# Side-chain changes in a minibinder against an ISLre2 family transposase

The target was an ISLre2 family transposase from Eubacteriales, possibly a single domain of the protein.

Target sequence: MINSIQHFQEQGVKNLTEIFSHYTDDLTKFAEMVYGVTKEVTKLGLSLIKEELESYDELLRKRQDLRKGWYIERRDETKLLTSLGEICYSRTYFHNKETGEYCYLLDRLMGLESHARIS

Starting minibinder: MINKKEALEAFDLADDLLDERGKKNVKKYKKDKKAKKQIKKAFKAAKKEVRKNKKLFKKIMKQLQ

Here is the predicted structure of the unmutated complex.
Amino acid sequence: MINSIQHFQEQGVKNLTEIFSHYTDDLTKFAEMVYGVTKEVTKLGLSLIKEELESYDELLRKRQDLRKGWYIERRDETKLLTSLGEICYSRTYFHNKETGEYCYLLDRLMGLESHARIS
Amino acid sequence: MINKKEALEAFDLADDLLDERGKKNVKKYKKDKKAKKQIKKAFKAAKKEVRKNKKLFKKIMKQLQ
């Protein structure tokens, strides 16, 4: 699997070029061109953010020193609504055996934690 | 972790492509004042979307420091 940057350089640029070629001669189509460009750029932006979030979660899973006292329970998918649209990403549910707390540590780092559970 | 510099360059590439295409369209309609205004407005809107994407990415990167 290629990363989001490679995908944009290889496919995204090609798609933008096709959009420009398709709409260059018709002023009535400039709104559609703007919409097409917006979709490609938003796709890049959302993909990069998803990739970064999931890469950091993988780091947390691999580096126990970054999550001392926390144990892996499961990995769950979630959605984040942004000004650009919805980001669907997976991150890890952790359990702290000393406190009994459960937490998606990535969400806490992002300031998105809405609920912590004590067992 | 993705390379922050390369990611920002991808957004800048999109911005550069929009600039290049915008100039080409303005030249094509150089004698049509109304069309030139419409073209400039459309490409300005598209560049604004590139800027929004770049800003959000930077915000996320900052949160994950």

All structures and binding effects described here were predicted by computation, and none was measured.

## 1. A14S

Ala14, in the binder's first helix, lightly grazed the target's Phe8 and Val41. The change to serine ranked lower than the starting design, which remained the running best. The variant could not be placed reliably on the target. A hydroxyl is probably costly between these nonpolar side chains, where it would lose water without an obvious hydrogen-bonding partner.

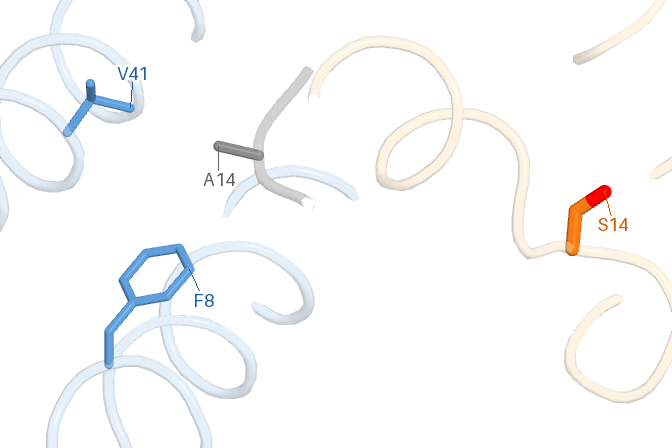
A14S near the target's Phe8 and Val41, laid onto the earlier design's pose, with the old side chain gray, the new one orange and target residues blue. Here and below, any dashes link polar atoms that lie close in one sampled model; the description keeps to bonds found in a majority of the models.

## 2. F57G

Phe57, in the binder's second helix, rested against the target's Leu48. Glycine here was predicted to be damaging and was not kept. No dependable binding geometry emerged. Removing the ring presumably left a hydrophobic surface uncovered, and glycine's flexibility may also have loosened the helix.

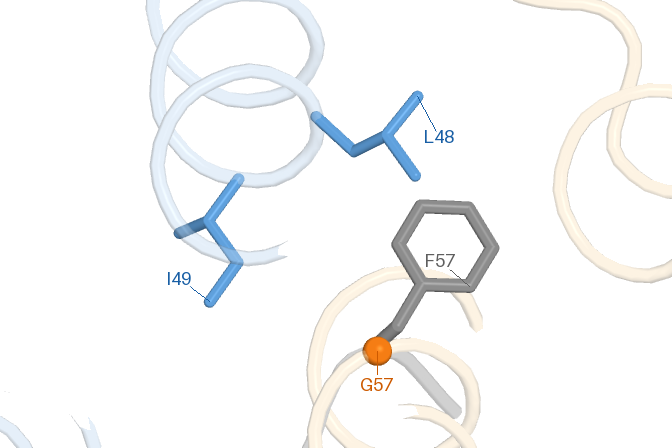
F57G beside the target's Leu48 and Ile49.

## 3. F11D

In the binder's first helix, Phe11 covered Leu44, Gly45 and Leu48 of a target helix. With aspartate in its place, predicted binding was much weaker, and the change was discarded. The position of the binder became uncertain. The likely cause was a short, charged side chain facing a patch with nothing to compensate its charge.

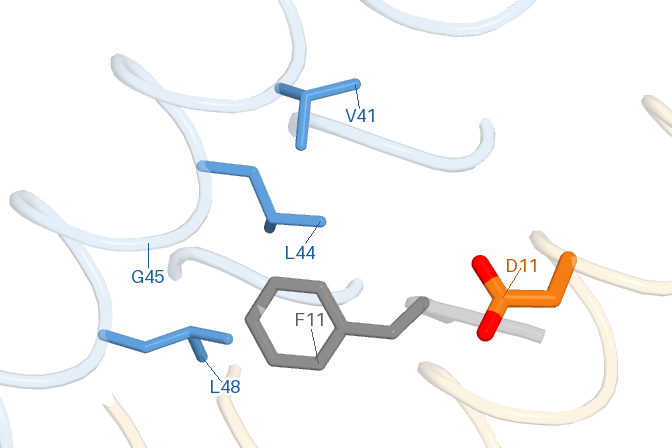
F11D, laid onto the earlier design's pose, with the target's Val41, Leu44, Gly45 and Leu48.

## 4. R21I

Arg21, further along the binder's first helix, lay against the target's Phe20. Isoleucine was predicted to be tolerated, but offered no clear gain and was not adopted. It kept the Phe20 contact, while several contacts elsewhere shifted. The target's ring apparently needed only some side-chain carbon to lean on, with no requirement for a positive charge.

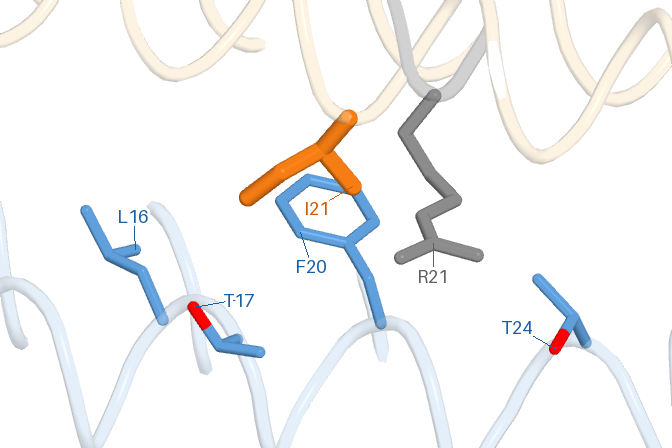
R21I with the target's Leu16, Thr17, Phe20 and Thr24.

## 5. F11I

This variant put isoleucine in place of the binder's Phe11, the ring over the target's Leu44, Gly45 and Leu48. It ranked about level with the running best, which was retained. Ile11 held only Leu48, although the binder's Phe43 gained contact with the target's Phe20, and its Asn53 formed a hydrogen bond to the target's Val41 backbone. Set beside the aspartate result, this suggested that a sizeable hydrophobic group mattered more than aromaticity.

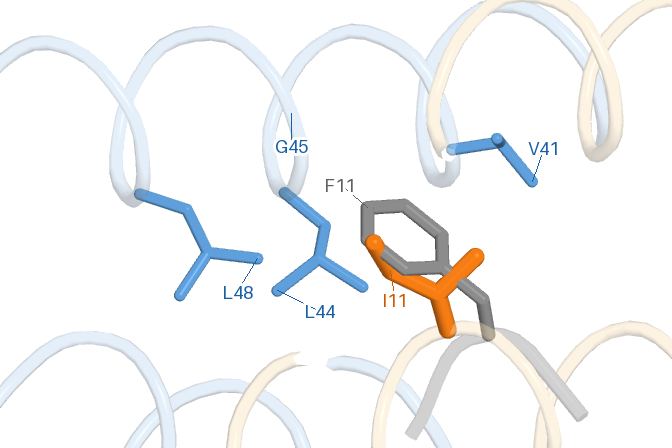
F11I with the target's Val41, Leu44, Gly45 and Leu48.

## 6. R21Q/N25L

Both changes lay in the binder's first helix, where Arg21 met the target's Phe20 and Asn25 just reached its Thr24 and Phe30. The variant ranked far higher and became the running best.

Gln21 preserved the Phe20 contact, and Leu25 settled firmly against Thr24 and Phe30. The binder's Lys52 also gained contact with the target's Ser83. Leucine plausibly suited the threonine methyl group and the aromatic ring better than a polar amide had. Neither change was tested alone, however, so the gain belonged to the pair.

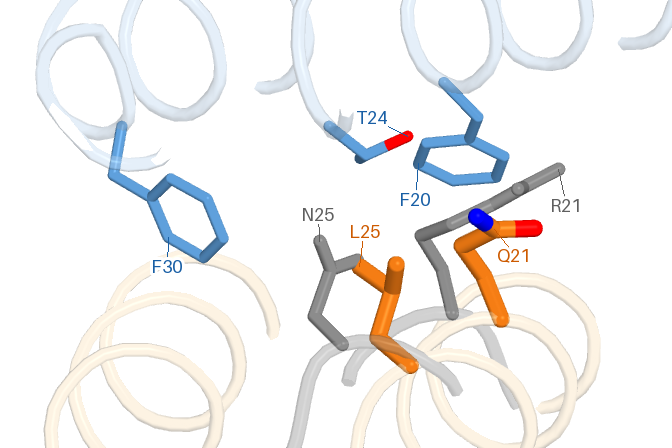
R21Q/N25L with the target's Phe20, Thr24 and Phe30.

## 7. M1W/F43L

Met1, in the binder's N-terminal loop, touched the target's Glu52 and Tyr56, while Phe43 in the second helix lay against the target's Met33. Together the changes were predicted to be severely damaging, and both were dropped. The model found no trustworthy arrangement of the complex. Tryptophan may have crowded the terminus, or leucine may have left a gap beside Met33, but these effects could not be separated.

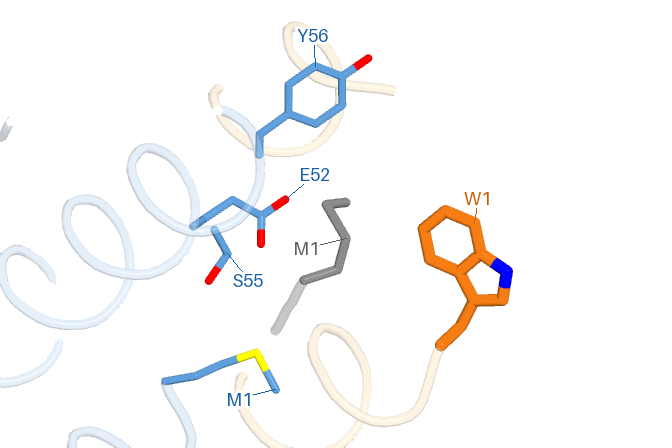
M1W, laid onto the earlier design's pose, with the target's Met1, Glu52, Ser55 and Tyr56.

## 8. M1G

Glycine removed the side chain with which the binder's Met1 contacted the target's Glu52 and Tyr56. Predicted binding was essentially unchanged, and methionine stayed. Gly1 lost both contacts but formed a backbone hydrogen bond to the target's Ser55. The methionine side chain thus seemed dispensable, perhaps because a mobile chain end contributes little through packing.

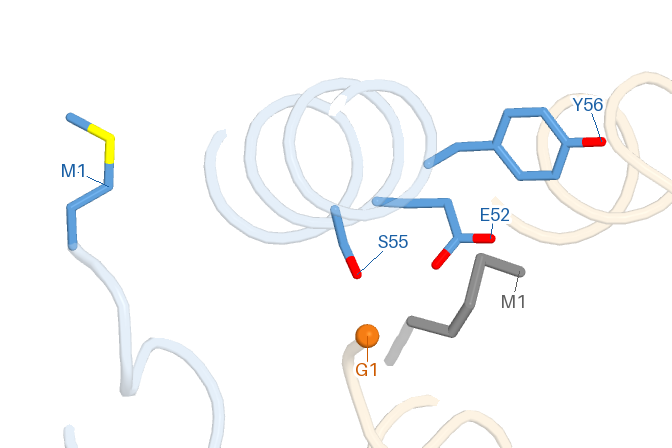
M1G with the target's Met1, Glu52, Ser55 and Tyr56.

## 9. I39L/M61I

In the binder's second helix, Ile39 contacted the target's Leu27 and Phe30, and Met61 contacted its Glu52. The variant ranked lower and was set aside. Leu39 kept Phe30 but lost Leu27, while Ile61 still reached Glu52. The binder's N-terminal loop also lost the Met1 contact and the Ile2 backbone hydrogen bond with that glutamate. Both changes preserved hydrophobicity, so altered shape was the likelier problem, although neither could be singled out.

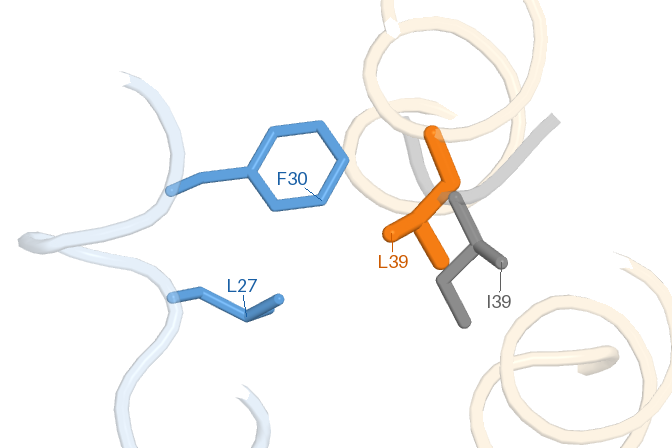
I39L beside the target's Leu27 and Phe30.

## 10. F11V/L64V

The binder's Phe11 covered the target's Leu44, Gly45 and Leu48, and its Leu64, near the C-terminus, met Glu52, Tyr56 and Met110. Valine at both positions made predicted binding much weaker, and the running best stood. The variant had no well-defined placement. Shortening both side chains probably withdrew too much hydrophobic surface, though the share of each was unknown.

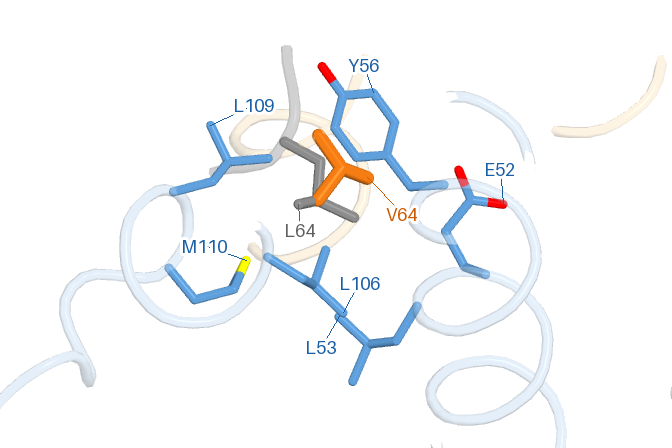
L64V with the target's Glu52, Leu53, Tyr56, Leu106, Leu109 and Met110.

## 11. I2Y

Ile2, in the binder's N-terminal loop, nestled against the target's Leu48, Glu51 and Glu52 and made a backbone hydrogen bond to Glu52. The tyrosine variant ranked far lower and was rejected. Tyr2 only skimmed Glu52, the hydrogen bond disappeared, and the neighbouring Met1 lost the target's Glu52 and Tyr56. The long ring seemingly could not occupy the isoleucine's place and dislodged the terminus. New contacts around the target's Thr24 and Phe30 did not make up for this.

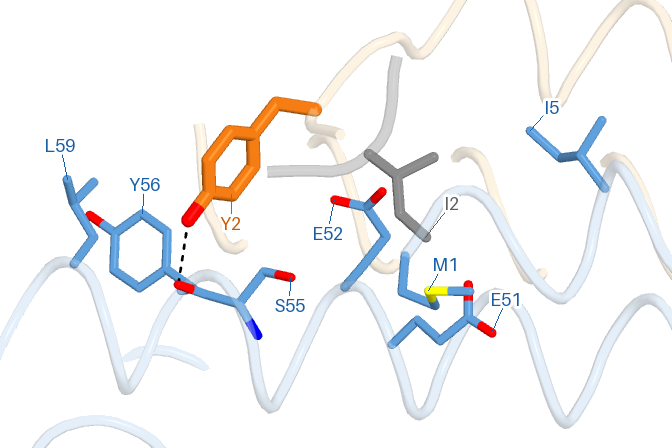
I2Y with nearby target residues, including Glu51, Glu52, Ser55 and Tyr56.

## 12. Y29H

Tyr29, late in the binder's first helix, leaned on Leu27 in a target loop. Histidine was predicted to be advantageous, and this variant became the running best. His29 made only slight contact with Leu27. Far from the change, the binder's Met1 gained the target's Ser55, and its Ile60 gained Ile118. The local contacts did not explain the improvement, although they suggested that close packing by a large ring was unnecessary here.

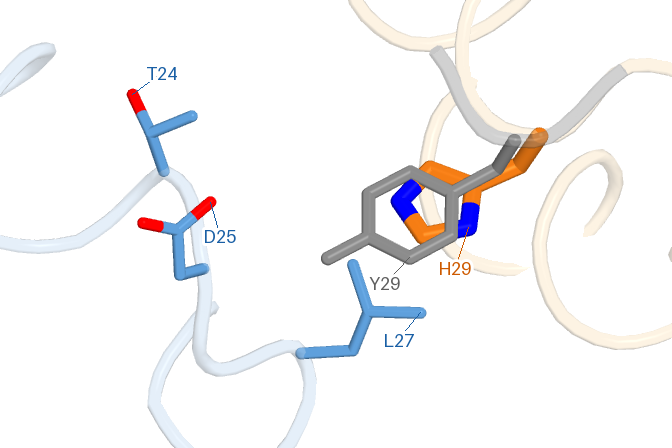
Y29H with the target's Thr24, Asp25 and Leu27.

## 13. K28Y

Lys28, in the binder's first helix, formed a salt bridge with the target's Asp25. Predicted binding was weaker with tyrosine, so lysine was retained. Tyr28 merely brushed Asp25. The loss of the charge pair was the simplest explanation in this design, since a neutral ring could not replace it.

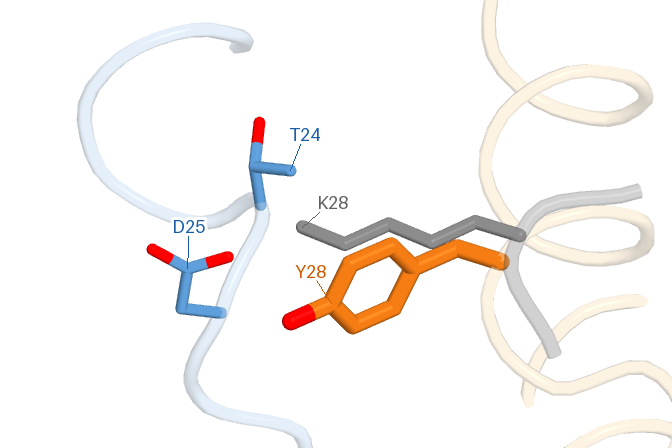
K28Y beside the target's Thr24 and Asp25.

## 14. M1V

In the running best, the binder's Met1 touched the target's Glu52, Ser55 and Tyr56. Valine was predicted to be tolerated, without a gain that would carry it forward. Val1 kept Tyr56 and formed a backbone hydrogen bond to Ser55. As with glycine, a smaller residue appeared sufficient at the chain end.

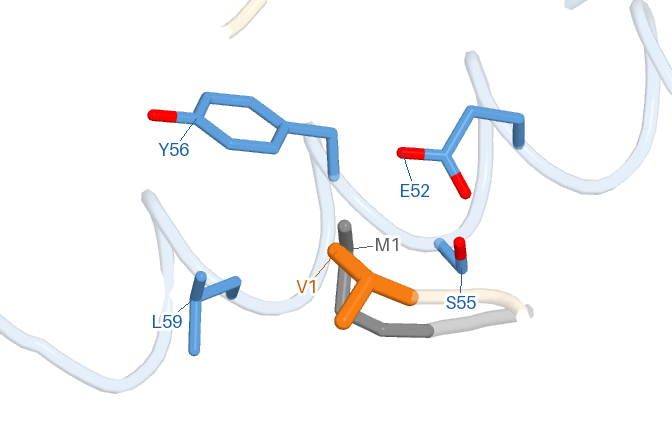
M1V with the target's Glu52, Ser55, Tyr56 and Leu59.

## 15. A14L

The binder's Ala14 now sat directly against the target's Phe8. Enlarging it to leucine was predicted to be strongly damaging, and alanine remained. Leu14 contacted both Phe8 and Val41, but the binder's Ile2 lost the target's Leu48, and its Met1 lost side-chain packing with Glu52 and Ser55. The added bulk may have wedged the first helix out of position. Taken with the serine result, this pointed to a site that needed a residue both small and nonpolar.

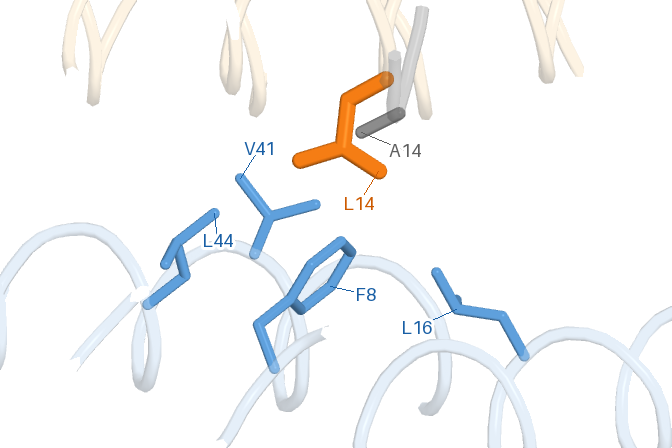
A14L with the target's Phe8, Leu16, Val41 and Leu44.

## 16. L56K

Leu56, in the binder's second helix, contacted the target's Ile49, Thr82 and Leu84. The lysine variant ranked far higher and took over as the running best.

Lys56 lay along the target loop formed by Ser83 and Leu84, leaving Ile49 and Thr82, and made no salt bridge. The binder's first helix also adjusted: Ala10 gained the target's Leu44 and Leu25 gained Tyr23, while Phe11 lost Gly45 and Leu48. Lysine may suit this partly polar site because its methylene chain can cover Leu84 while its amine stays in water. The contacts alone did not account for the size of the gain.

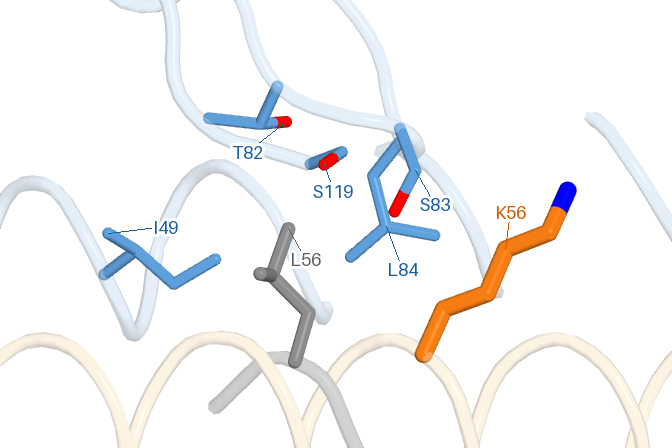
L56K with the target's Ile49, Thr82, Ser83, Leu84 and Ser119.

## 17. F11V

Valine was now tried alone at the binder's Phe11, which at this stage rested only on the target's Leu44. The variant ranked lower, and phenylalanine was kept. Val11 made glancing contacts with Val41 and Leu44, while the binder's Ala10 and Ala14 lost the target's Leu44 and Phe8, respectively. Valine was probably too short for this site, whereas the slightly larger isoleucine had sufficed in the starting design.

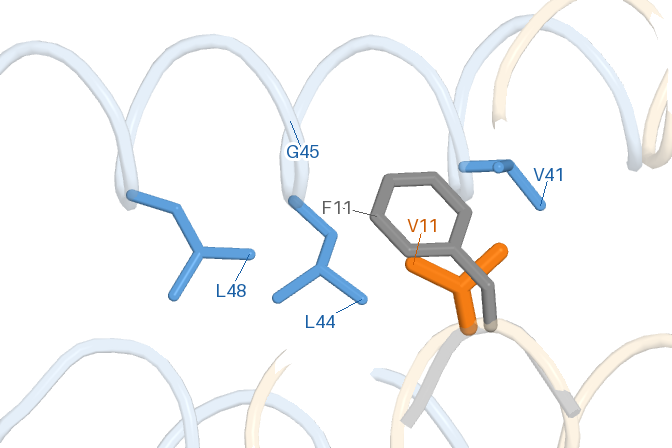
F11V with the target's Val41, Leu44, Gly45 and Leu48.

## 18. K28F/K41P

The binder's Lys28 no longer paired with the target's Asp25 and only grazed Thr24, while Lys41 in the second helix lay against the target's Phe30. The two changes left predicted binding about the same and were not adopted. Phe28 had no persistent target contact, and Pro41 only skimmed Phe30. The binder's Gln38 exchanged its hydrogen bond to the target's Leu27 backbone for one between its own backbone and Tyr23.

With the salt bridge already absent, Lys28 may have had little left to lose. Proline usually disrupts a helix, and the contacts did not explain why the pair was tolerated.

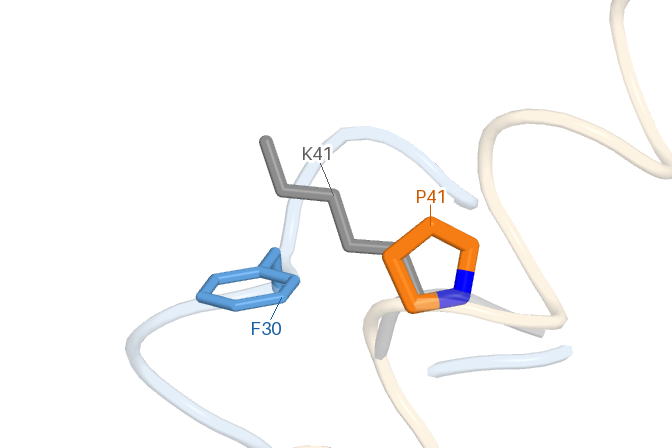
K41P beside the target's Phe30.

## The best design and what the target favors

The best design overall was variant 16, carrying R21Q/N25L/Y29H/L56K. It ranked far higher than the starting design, and its interface was predicted with confidence.

Final sequence: MINKKEALEAFDLADDLLDEQGKKLVKKHKKDKKAKKQIKKAFKAAKKEVRKNKKKFKKIMKQLQ

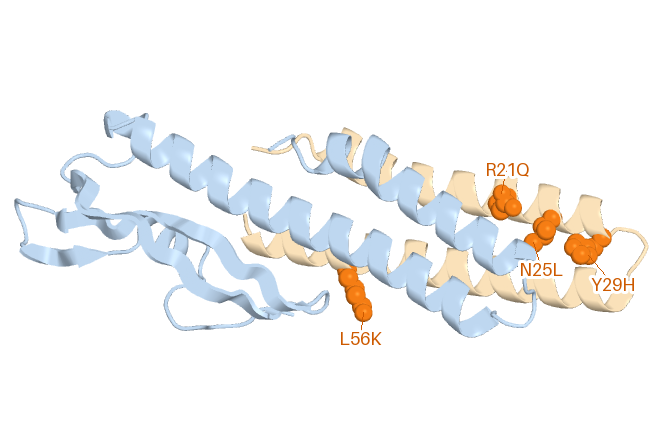
The whole final complex, with the target pale blue, the binder pale orange and the side chains that differ from the start as orange spheres.

The predictions favored two helices covering a long, mostly hydrophobic target surface. In the binder's first helix, position 11 needed a sizeable nonpolar side chain near the target's Leu44, and position 14 did best with alanine against Phe8. Gln21 and Leu25 were favored as a pair beside the target's Phe20, Tyr23 and Thr24, and histidine was preferred to tyrosine at position 29. In the N-terminal loop, Ile2 held the target's Leu48, Glu51 and Glu52, whereas position 1 accepted smaller residues.

In the second helix, the predictions favored keeping Phe57 against the target's Leu48 and Ile49, and placing lysine at position 56 beside Ser83 and Leu84. The binder's Ile39, Phe43, Met61 and Leu64 also lined the interface, meeting the target's Leu27, Met33, Glu52 and Met110, respectively. They were changed only within pairs that ranked lower, so retaining them was the cautious choice. The binder's Leu18, Ala46, Val50 and Ile60 added nonpolar contacts, and its Gln38 and Asn53 added hydrogen bonds, but none of these was varied.

The predictions disfavored aspartate or valine at binder position 11, a hydroxyl or extra bulk at 14, tyrosine at 2 and glycine at 57. They also argued against replacing Lys28 wherever it paired with the target's Asp25.